# Nanobody variants against a Pseudanabaena eCIS core protein

The target is an eCIS core domain-containing protein from Pseudanabaena. Its site combines a helical face with a neighbouring strand and loops. Every structure and change in binding described here comes from computation rather than experiment.

Target sequence: MTLALVATIGMSDVRFFADSETKSSLADEAWGQAGSIAYQAAARTMRSKNGEGVPLENVQKRYLRRYFLNYIDRVQIIYNAQMMDRWILGNVAVHFGQVETIAQTYCDRIYLRDDYKSEDAKQLSVLAHEMVHVRQCFQNGGLDQFGYQYFVEYKRAKQKYENNLMEREAYDIQSRFAKNNQ

Starting nanobody (VHH): QVQLQESGGGLVQAGGSLRLSCTTSGFTSDNLALSWFRQAPGEEREFVGAIRLSDGGTYYADSVKGRFTISRDNAKNTFYLQMNSLKTEDTAVYYCAAFVVDIDSSQNLPMNYYWGQGTQVTVSS

This is the structural model for those sequences.
Amino acid sequence: MTLALVATIGMSDVRFFADSETKSSLADEAWGQAGSIAYQAAARTMRSKNGEGVPLENVQKRYLRRYFLNYIDRVQIIYNAQMMDRWILGNVAVHFGQVETIAQTYCDRIYLRDDYKSEDAKQLSVLAHEMVHVRQCFQNGGLDQFGYQYFVEYKRAKQKYENNLMEREAYDIQSRFAKNNQ
Amino acid sequence: QVQLQESGGGLVQAGGSLRLSCTTSGFTSDNLALSWFRQAPGEEREFVGAIRLSDGGTYYADSVKGRFTISRDNAKNTFYLQMNSLKTEDTAVYYCAAFVVDIDSSQNLPMNYYWGQGTQVTVSS
Repeated sequence: MTLALVATIGMSDVRFFADSETKSSLADEAWGQAGSIAYQAAARTMRSKNGEGVPLENVQKRYLRRYFLNYIDRVQIIYNAQMMDRWILGNVAVHFGQVETIAQTYCDRIYLRDDYKSEDAKQLSVLAHEMVHVRQCFQNGGLDQFGYQYFVEYKRAKQKYENNLMEREAYDIQSRFAKNNQ
Repeated sequence: QVQLQESGGGLVQAGGSLRLSCTTSGFTSDNLALSWFRQAPGEEREFVGAIRLSDGGTYYADSVKGRFTISRDNAKNTFYLQMNSLKTEDTAVYYCAAFVVDIDSSQNLPMNYYWGQGTQVTVSS
């Protein structure tokens, strides 16, 4: 079973720019600028809906440090978060996945729908997935660059969430994390 | 409704300058990028540059960096493409576009691209 819905909601087959071949053939730059704006807007909204977060707990850091040593002290976790479940493209609602979002990451802030669960294997696996997005954000140079790249990779994946290379990386690491902590 | 209208195209000699304008209306938020694209005959539409309204950041295609500048007059709902040191390969129909993110609902992030009708720029040798 994939955990695609654990970290972010996958998108339906609705085309992101939902238009003619001329408009759907826009350069990566147009998609990237859209992603930069969308992620920064979403991050501001999520910050306004939710308060400040807390650091990872020491026990969580112990499980995550093998994969994320350079990042485990640089994140805030917001538990019981109010989530942004829908991104709407054009006049068609596009849920990131067609189910409730259980986690969302905006650089150094990880929003979790559920409360803290000490040493819970599922929540730790979700955190491992989201920590990959934290790493991607820092490696890209910030949220605007992360959003840019995410949308470019989504376009290159022919608007199929499961084929976005940034999500595939996150699932690959999540899978290895889960096997090593069984 | 969001609308975009380009103006200022025309014929100009190589080495010359031209300023395009894009008048905008109907935006409901500051979460947007305003962009210029161009399309030469027989070519795909290509990105020229953009300005992000949230922080004023600008981005340019390598082919126009240092020659083209994007700016905005918030009071007039107009943004501009200043084109200097024009070359014959800059000949194209220029389009303004807006990518708009609306956040009026806590559960929704509406996103749309809007396009103008285009304005012809012809650079003669």

Numbering is sequential along each chain, without an antibody scheme. Each variant is made from, and compared with, the best design so far, called the baseline.

## Ala33Gly

Ala33 in the binder's CDR1 rests against target Ile37. Following Ala33Gly, the target is predicted to be bound about as well as by the baseline, which stays unchanged. Glycine only grazes Ile37, so the missing methyl group seems to contribute little.

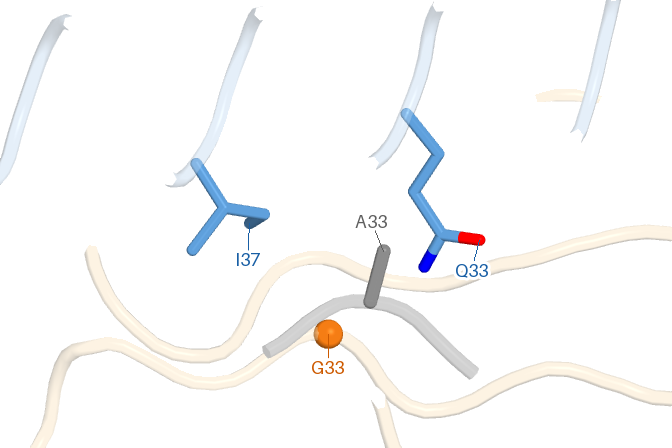
Ala33Gly, with the old side chain gray, the new residue orange, and target Gln33 and Ile37 blue. These views use one predicted model apiece and draw its polar contacts as dashes; some don't hold up in repeat predictions, and the text doesn't count them.

## Tyr113Gly

Tyr113 in CDR3 lies against target Phe17. Tyr113Gly on the binder sends predicted binding far below the baseline. No reliable pose emerges, but removing the ring plausibly costs packing and loosens the loop.

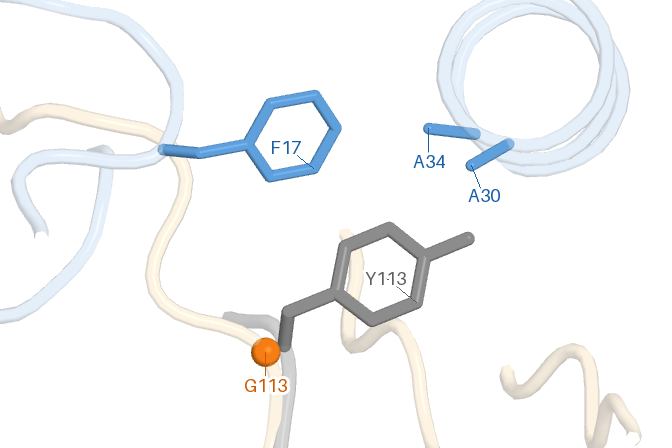
Tyr113Gly overlaid on the baseline pose, near target Phe17, Ala30 and Ala34.

## Arg52Gln + Ser106Thr

Arg52 in CDR2 forms a salt bridge with target Asp144, hydrogen-bonds to Ser36 and touches Ile37. Ser106 in CDR3 makes a backbone hydrogen bond to target Lys49. In terms of predicted binding, Arg52Gln + Ser106Thr is a step backward. The pose is uncertain. Neutral glutamine cannot form a salt bridge, though either replacement could be responsible.

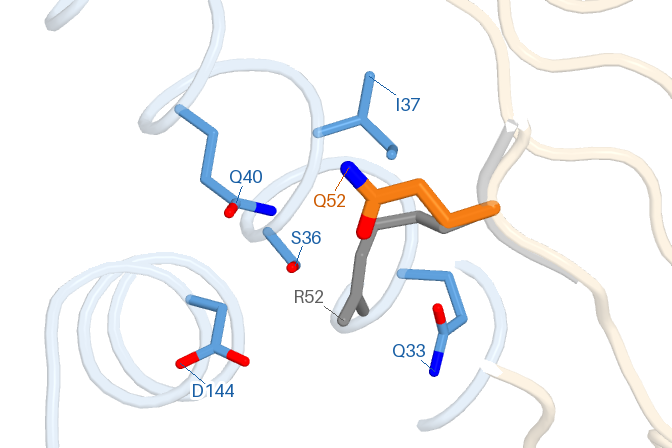
Arg52Gln overlaid on the baseline pose, near target Ser36, Ile37 and Asp144.

## Tyr113Trp

This replacement enlarges the CDR3 ring that meets target Phe17. With Tyr113Trp, predicted binding improves, and the variant becomes the baseline. In a shifted pose, tryptophan contacts target Lys23, Leu26 and Ala34, while binder Met111 reaches target Phe151. The broader ring probably covers the helical face more fully.

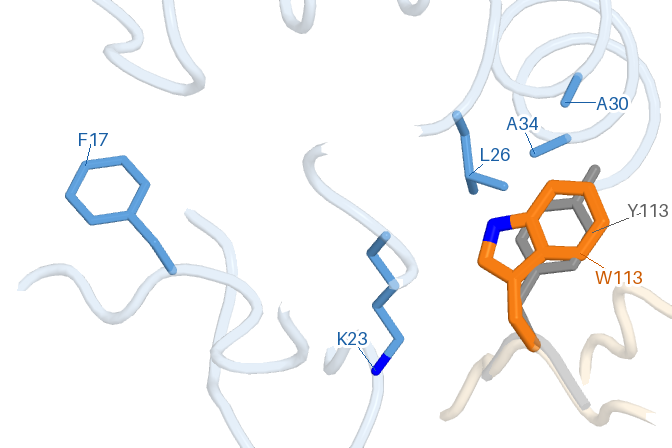
Tyr113Trp among target Phe17, Lys23, Leu26 and Ala34.

## Phe99Val + Asn108Trp

In CDR3, Phe99 now touches target Ala34 and Leu89, and Asn108 touches target Ile88. Following Phe99Val + Asn108Trp, the target is expected to be bound far worse than by the baseline. There is no dependable pose. Valine may be too short to fill the space, but this pair alone cannot separate the two effects.

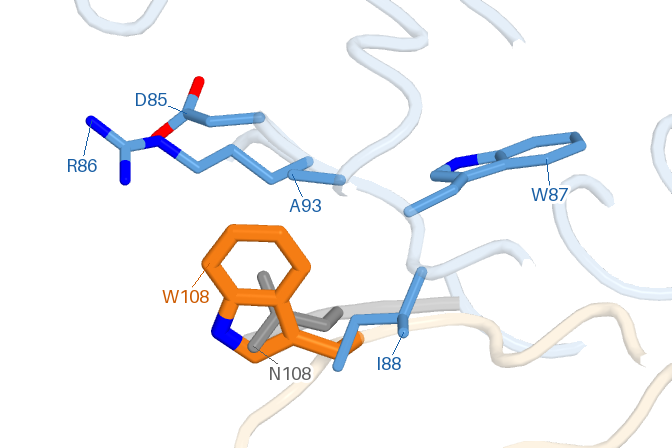
Asn108Trp beside target Arg86, Trp87 and Ile88.

## Arg52His

Binder Arg52 leans on target Ile37 and pairs with Asp144. Arg52His takes computed binding far below the baseline. Histidine hydrogen-bonds to target Gln33 and touches Ser36 and Ile37 as the pose shifts. Shorter and mostly uncharged, it loses the salt bridge, and the new contacts apparently cannot compensate.

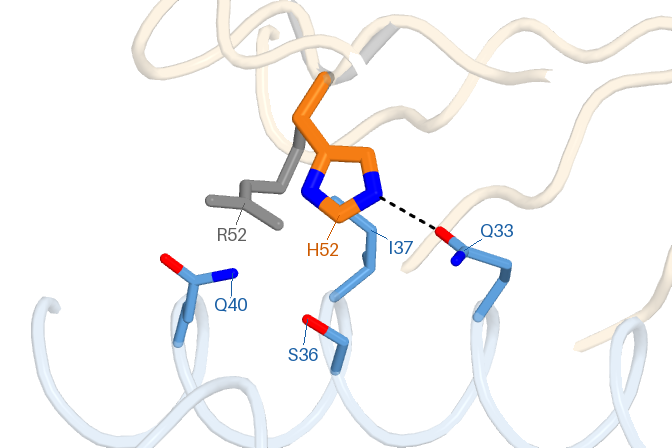
Arg52His near target Gln33, Ser36 and Ile37, with the baseline overlaid on the new pose.

## Leu109Asp

Leu109 in CDR3 nestles among target Ala42, Met84 and Trp87, while its backbone pairs with the target strand at Arg86 and Ile88. For predicted binding, Leu109Asp is a large step backward. The variant cannot be placed reliably. Burying a charge among nonpolar groups is the likely penalty.

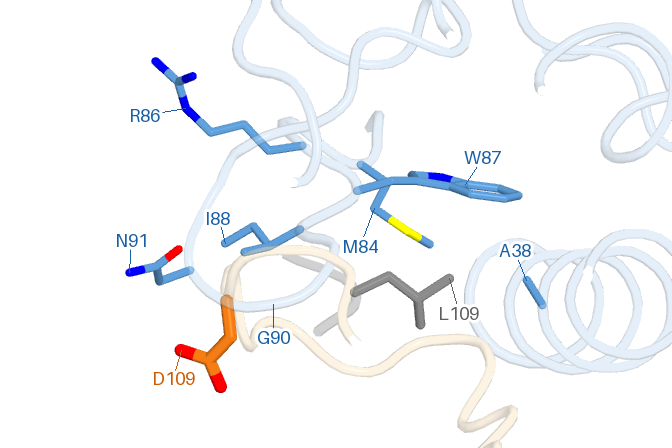
Leu109Asp overlaid on the baseline pose, near target Ala38, Met84 and Trp87.

## Phe99Tyr

This replacement adds a hydroxyl to the binder ring lying against target Ala34 and Leu89. With Phe99Tyr, modelled binding suffers greatly. No trustworthy pose results, but this nonpolar spot may offer the hydroxyl neither room nor a hydrogen-bond partner.

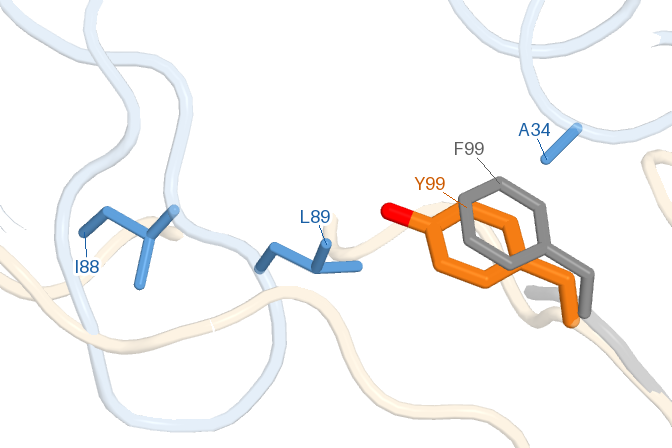
Phe99Tyr overlaid on the baseline pose, near target Ala34, Ile88 and Leu89.

## Phe99Met + Pro110Leu

In CDR3, Phe99 contacts target Ala34 and Leu89, while Pro110 just brushes target Ile88. Following Phe99Met + Pro110Leu, the target is predicted to be bound far better, and both replacements enter the baseline.

The pose shifts: Met99 meets target Ala34 and Ile37, and Leu110 settles against target Ile88. Binder Ser35 and Tyr59 gain hydrogen bonds to target Gln33 and Glu29, respectively. Flexible methionine may fit the helix better, and leucine may cover more of the strand, but neither can be credited alone.

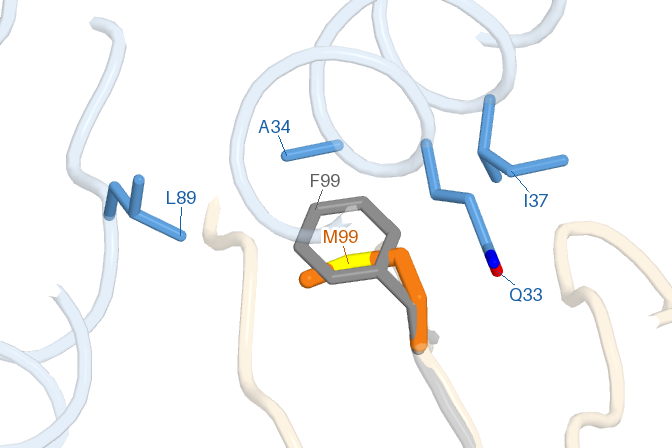
Phe99Met near target Ala34, Ile37 and Leu89, with the earlier binder overlaid on the new pose.

## Leu32Ala

Leu32 in CDR1 makes only marginal contact with target Ile37. Leu32Ala on the binder raises predicted binding and is carried forward. Alanine's contact is just as marginal, so the contacts do not explain the gain.

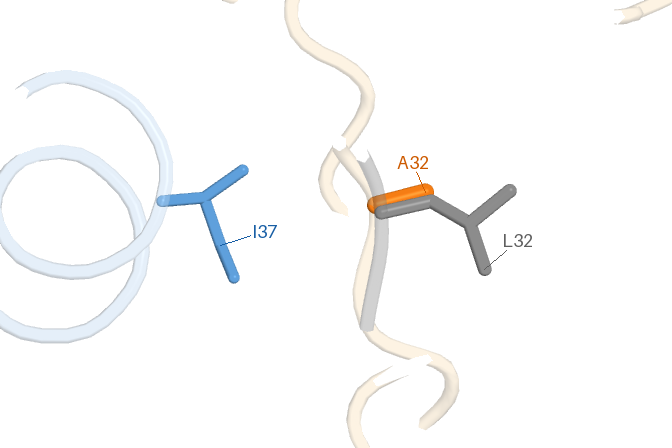
Leu32Ala near target Ile37.

## Asn108Arg

Binder Asn108 now lies against target Arg86. In terms of computed binding, Asn108Arg is neither a gain nor a loss, and the baseline stands. Arginine keeps that contact, and binder Ser106 adds a backbone hydrogen bond to the same target residue. Solvent may screen the two positive charges.

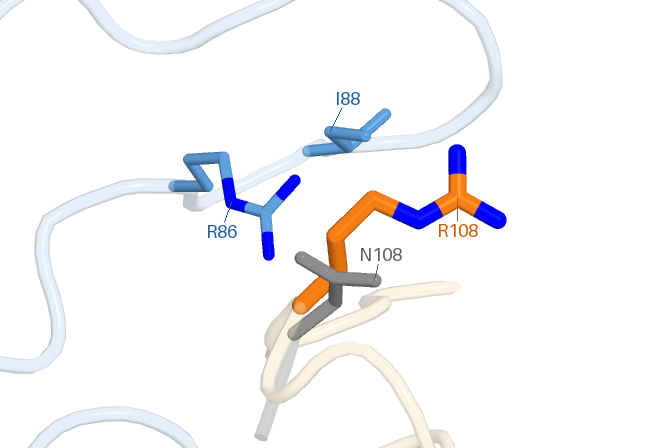
Asn108Arg beside target Arg86 and Ile88.

## Val101Ala

Val101 in CDR3 covers target Ile37 and Ala38. With Val101Ala, predicted binding suffers. Alanine reaches only Ile37, and the shifted pose brings binder Asp55 near target Asp144. Reduced packing and repulsion between these acids may both contribute.

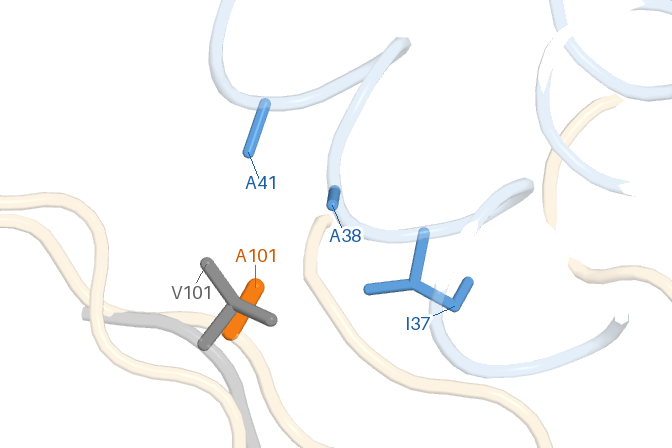
Val101Ala facing target Ile37, Ala38 and Ala41.

## Ile103Arg

Ile103 in CDR3 sits against target Thr45 and Met84. Following Ile103Arg, the target is expected to be bound worse than by the baseline. Arginine touches and hydrogen-bonds to Thr45 but loses Met84, suggesting that nonpolar packing is worth more here than the added bond.

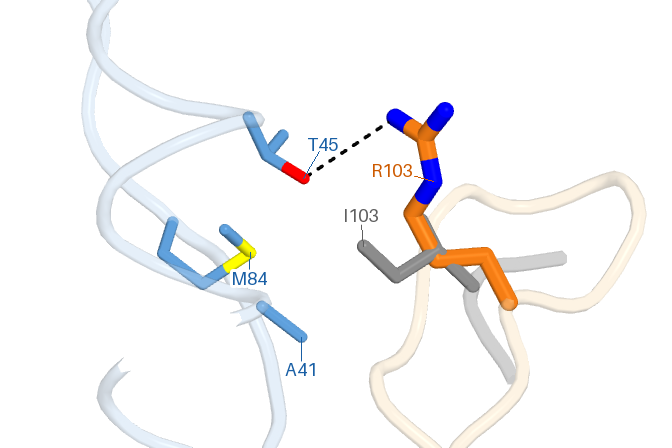
Ile103Arg near target Ala41, Thr45 and Met84.

## Asn108Trp

Binder Asn108, touching target Arg86, now becomes tryptophan without an accompanying replacement. Asn108Trp leaves predicted binding about level, and it is not kept. The ring contacts target Arg86 and Ile88 with no evident benefit. This tolerance points to Phe99Val as the problem in the earlier pair, although the baseline has since changed.

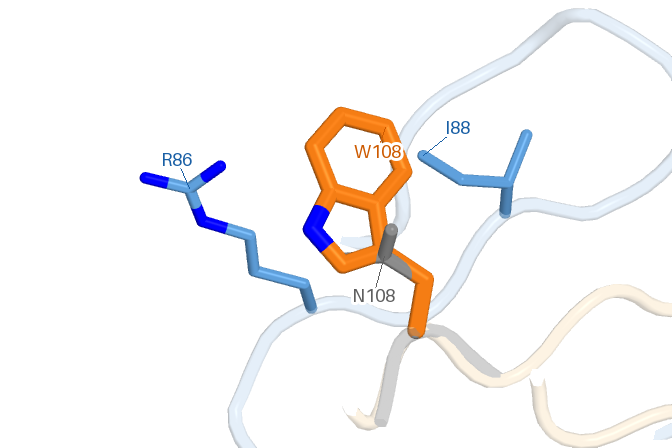
Asn108Trp beside target Arg86 and Ile88, with the baseline overlaid on the new pose.

## Ala50Val

Ala50 in CDR2 scarcely reaches target Gln33. For modelled binding, Ala50Val is neither an advance nor a setback, so alanine stays. Valine makes fuller contact with Gln33, but binder Tyr59 loses its hydrogen bond to that residue. The two effects may cancel.

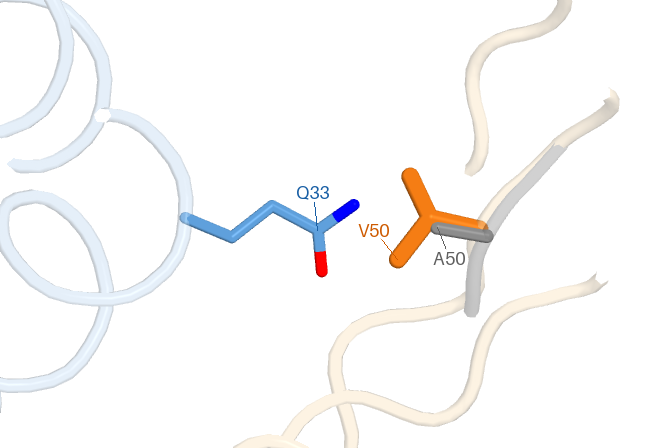
Ala50Val beside target Gln33.

## Val101Tyr + Met111Ile

Binder Val101 touches target Ile37 and Ala38. Met111, also in CDR3, sits between helices and strand, contacting target Ala34, Ala38, Trp87, Ile88, Leu89 and Phe151. With Val101Tyr + Met111Ile, predicted binding suffers severely.

Isoleucine keeps the backbone hydrogen bonds to target Ile88 and Gly90 but loses much of the packing, including Trp87 and Phe151. In the shifted pose, tyrosine touches target Ile37 and Ala41 and hydrogen-bonds to Arg44, while binder Asn31 loses its hold on the latter two. Either isoleucine's shorter reach or tyrosine's bulk could be at fault.

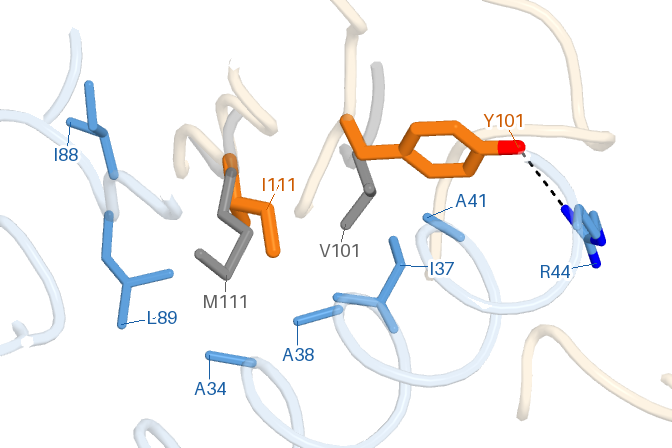
Val101Tyr + Met111Ile near target Ile37, Ala38, Arg44 and Leu89, with the baseline overlaid on the new pose.

## Arg52His + Met111Thr

Binder Arg52 pairs with target Asp144, and binder Met111 fills the pocket bounded by target Trp87 and Phe151. In terms of predicted binding, Arg52His + Met111Thr is a large step backward from the baseline.

Histidine hydrogen-bonds to target Gln33 but forms no salt bridge. Threonine keeps the backbone pairing and adds a hydrogen bond to the backbone of target Ile88, yet packs only against Leu89. Since Arg52His alone was already costly in the predictions, threonine's share is uncertain.

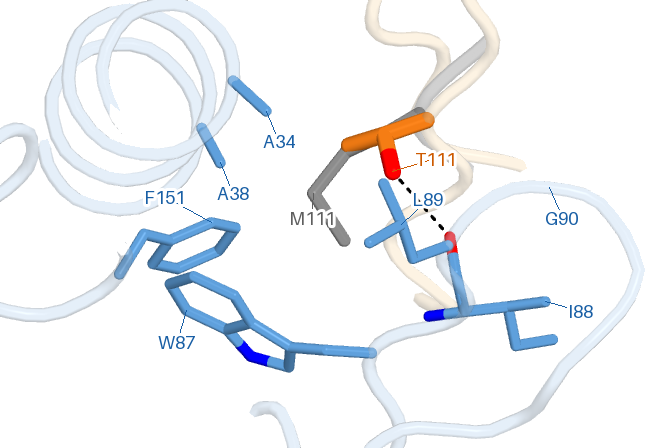
Met111Thr among target Ala34, Ala38, Trp87, Leu89 and Phe151.

## Leu32Ala + Phe99Met + Pro110Leu + Tyr113Trp

The best design of the series carries these four replacements. It is predicted to bind far better than the start, and its interface is modelled with confidence.

Final sequence: QVQLQESGGGLVQAGGSLRLSCTTSGFTSDNAALSWFRQAPGEEREFVGAIRLSDGGTYYADSVKGRFTISRDNAKNTFYLQMNSLKTEDTAVYYCAAMVVDIDSSQNLLMNWYWGQGTQVTVSS

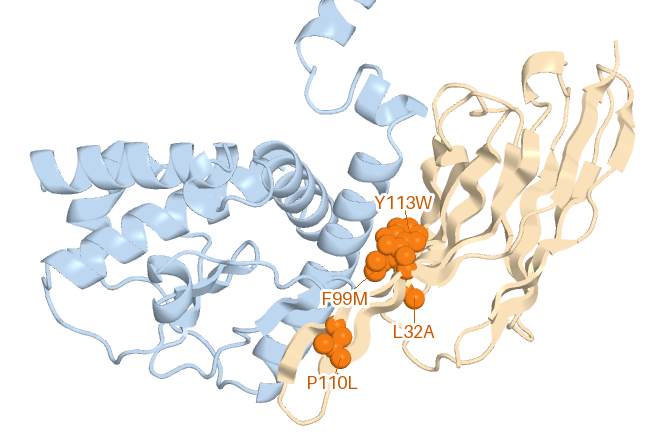
The final complex, with the target pale blue, the binder pale orange and the replaced side chains as orange spheres.

## What this target wants from a binder

The predictions favor a CDR3 that pairs its backbone with the target strand at binder positions 109 and 111 and presents nonpolar side chains to the surrounding surface. On the binder, that means leucine at 109, methionine at 111, valine at 101, isoleucine at 103 and a large aromatic, preferably tryptophan, at 113. Met99 and Leu110 are favored as a pair. Outside CDR3, Arg52 supplies the reach and charge to meet target Asp144, and alanine is preferred to leucine at binder position 32 for unclear reasons.

Binder positions 33, 50 and 108 tolerate the single replacements tried, without predicted gain. The changes to avoid are charge at 103 or 109, tyrosine and probably valine at 99, smaller side chains at 101 or 113, and loss of arginine at 52. Short branched residues at 111 also look unfavorable, though that evidence comes only from paired replacements.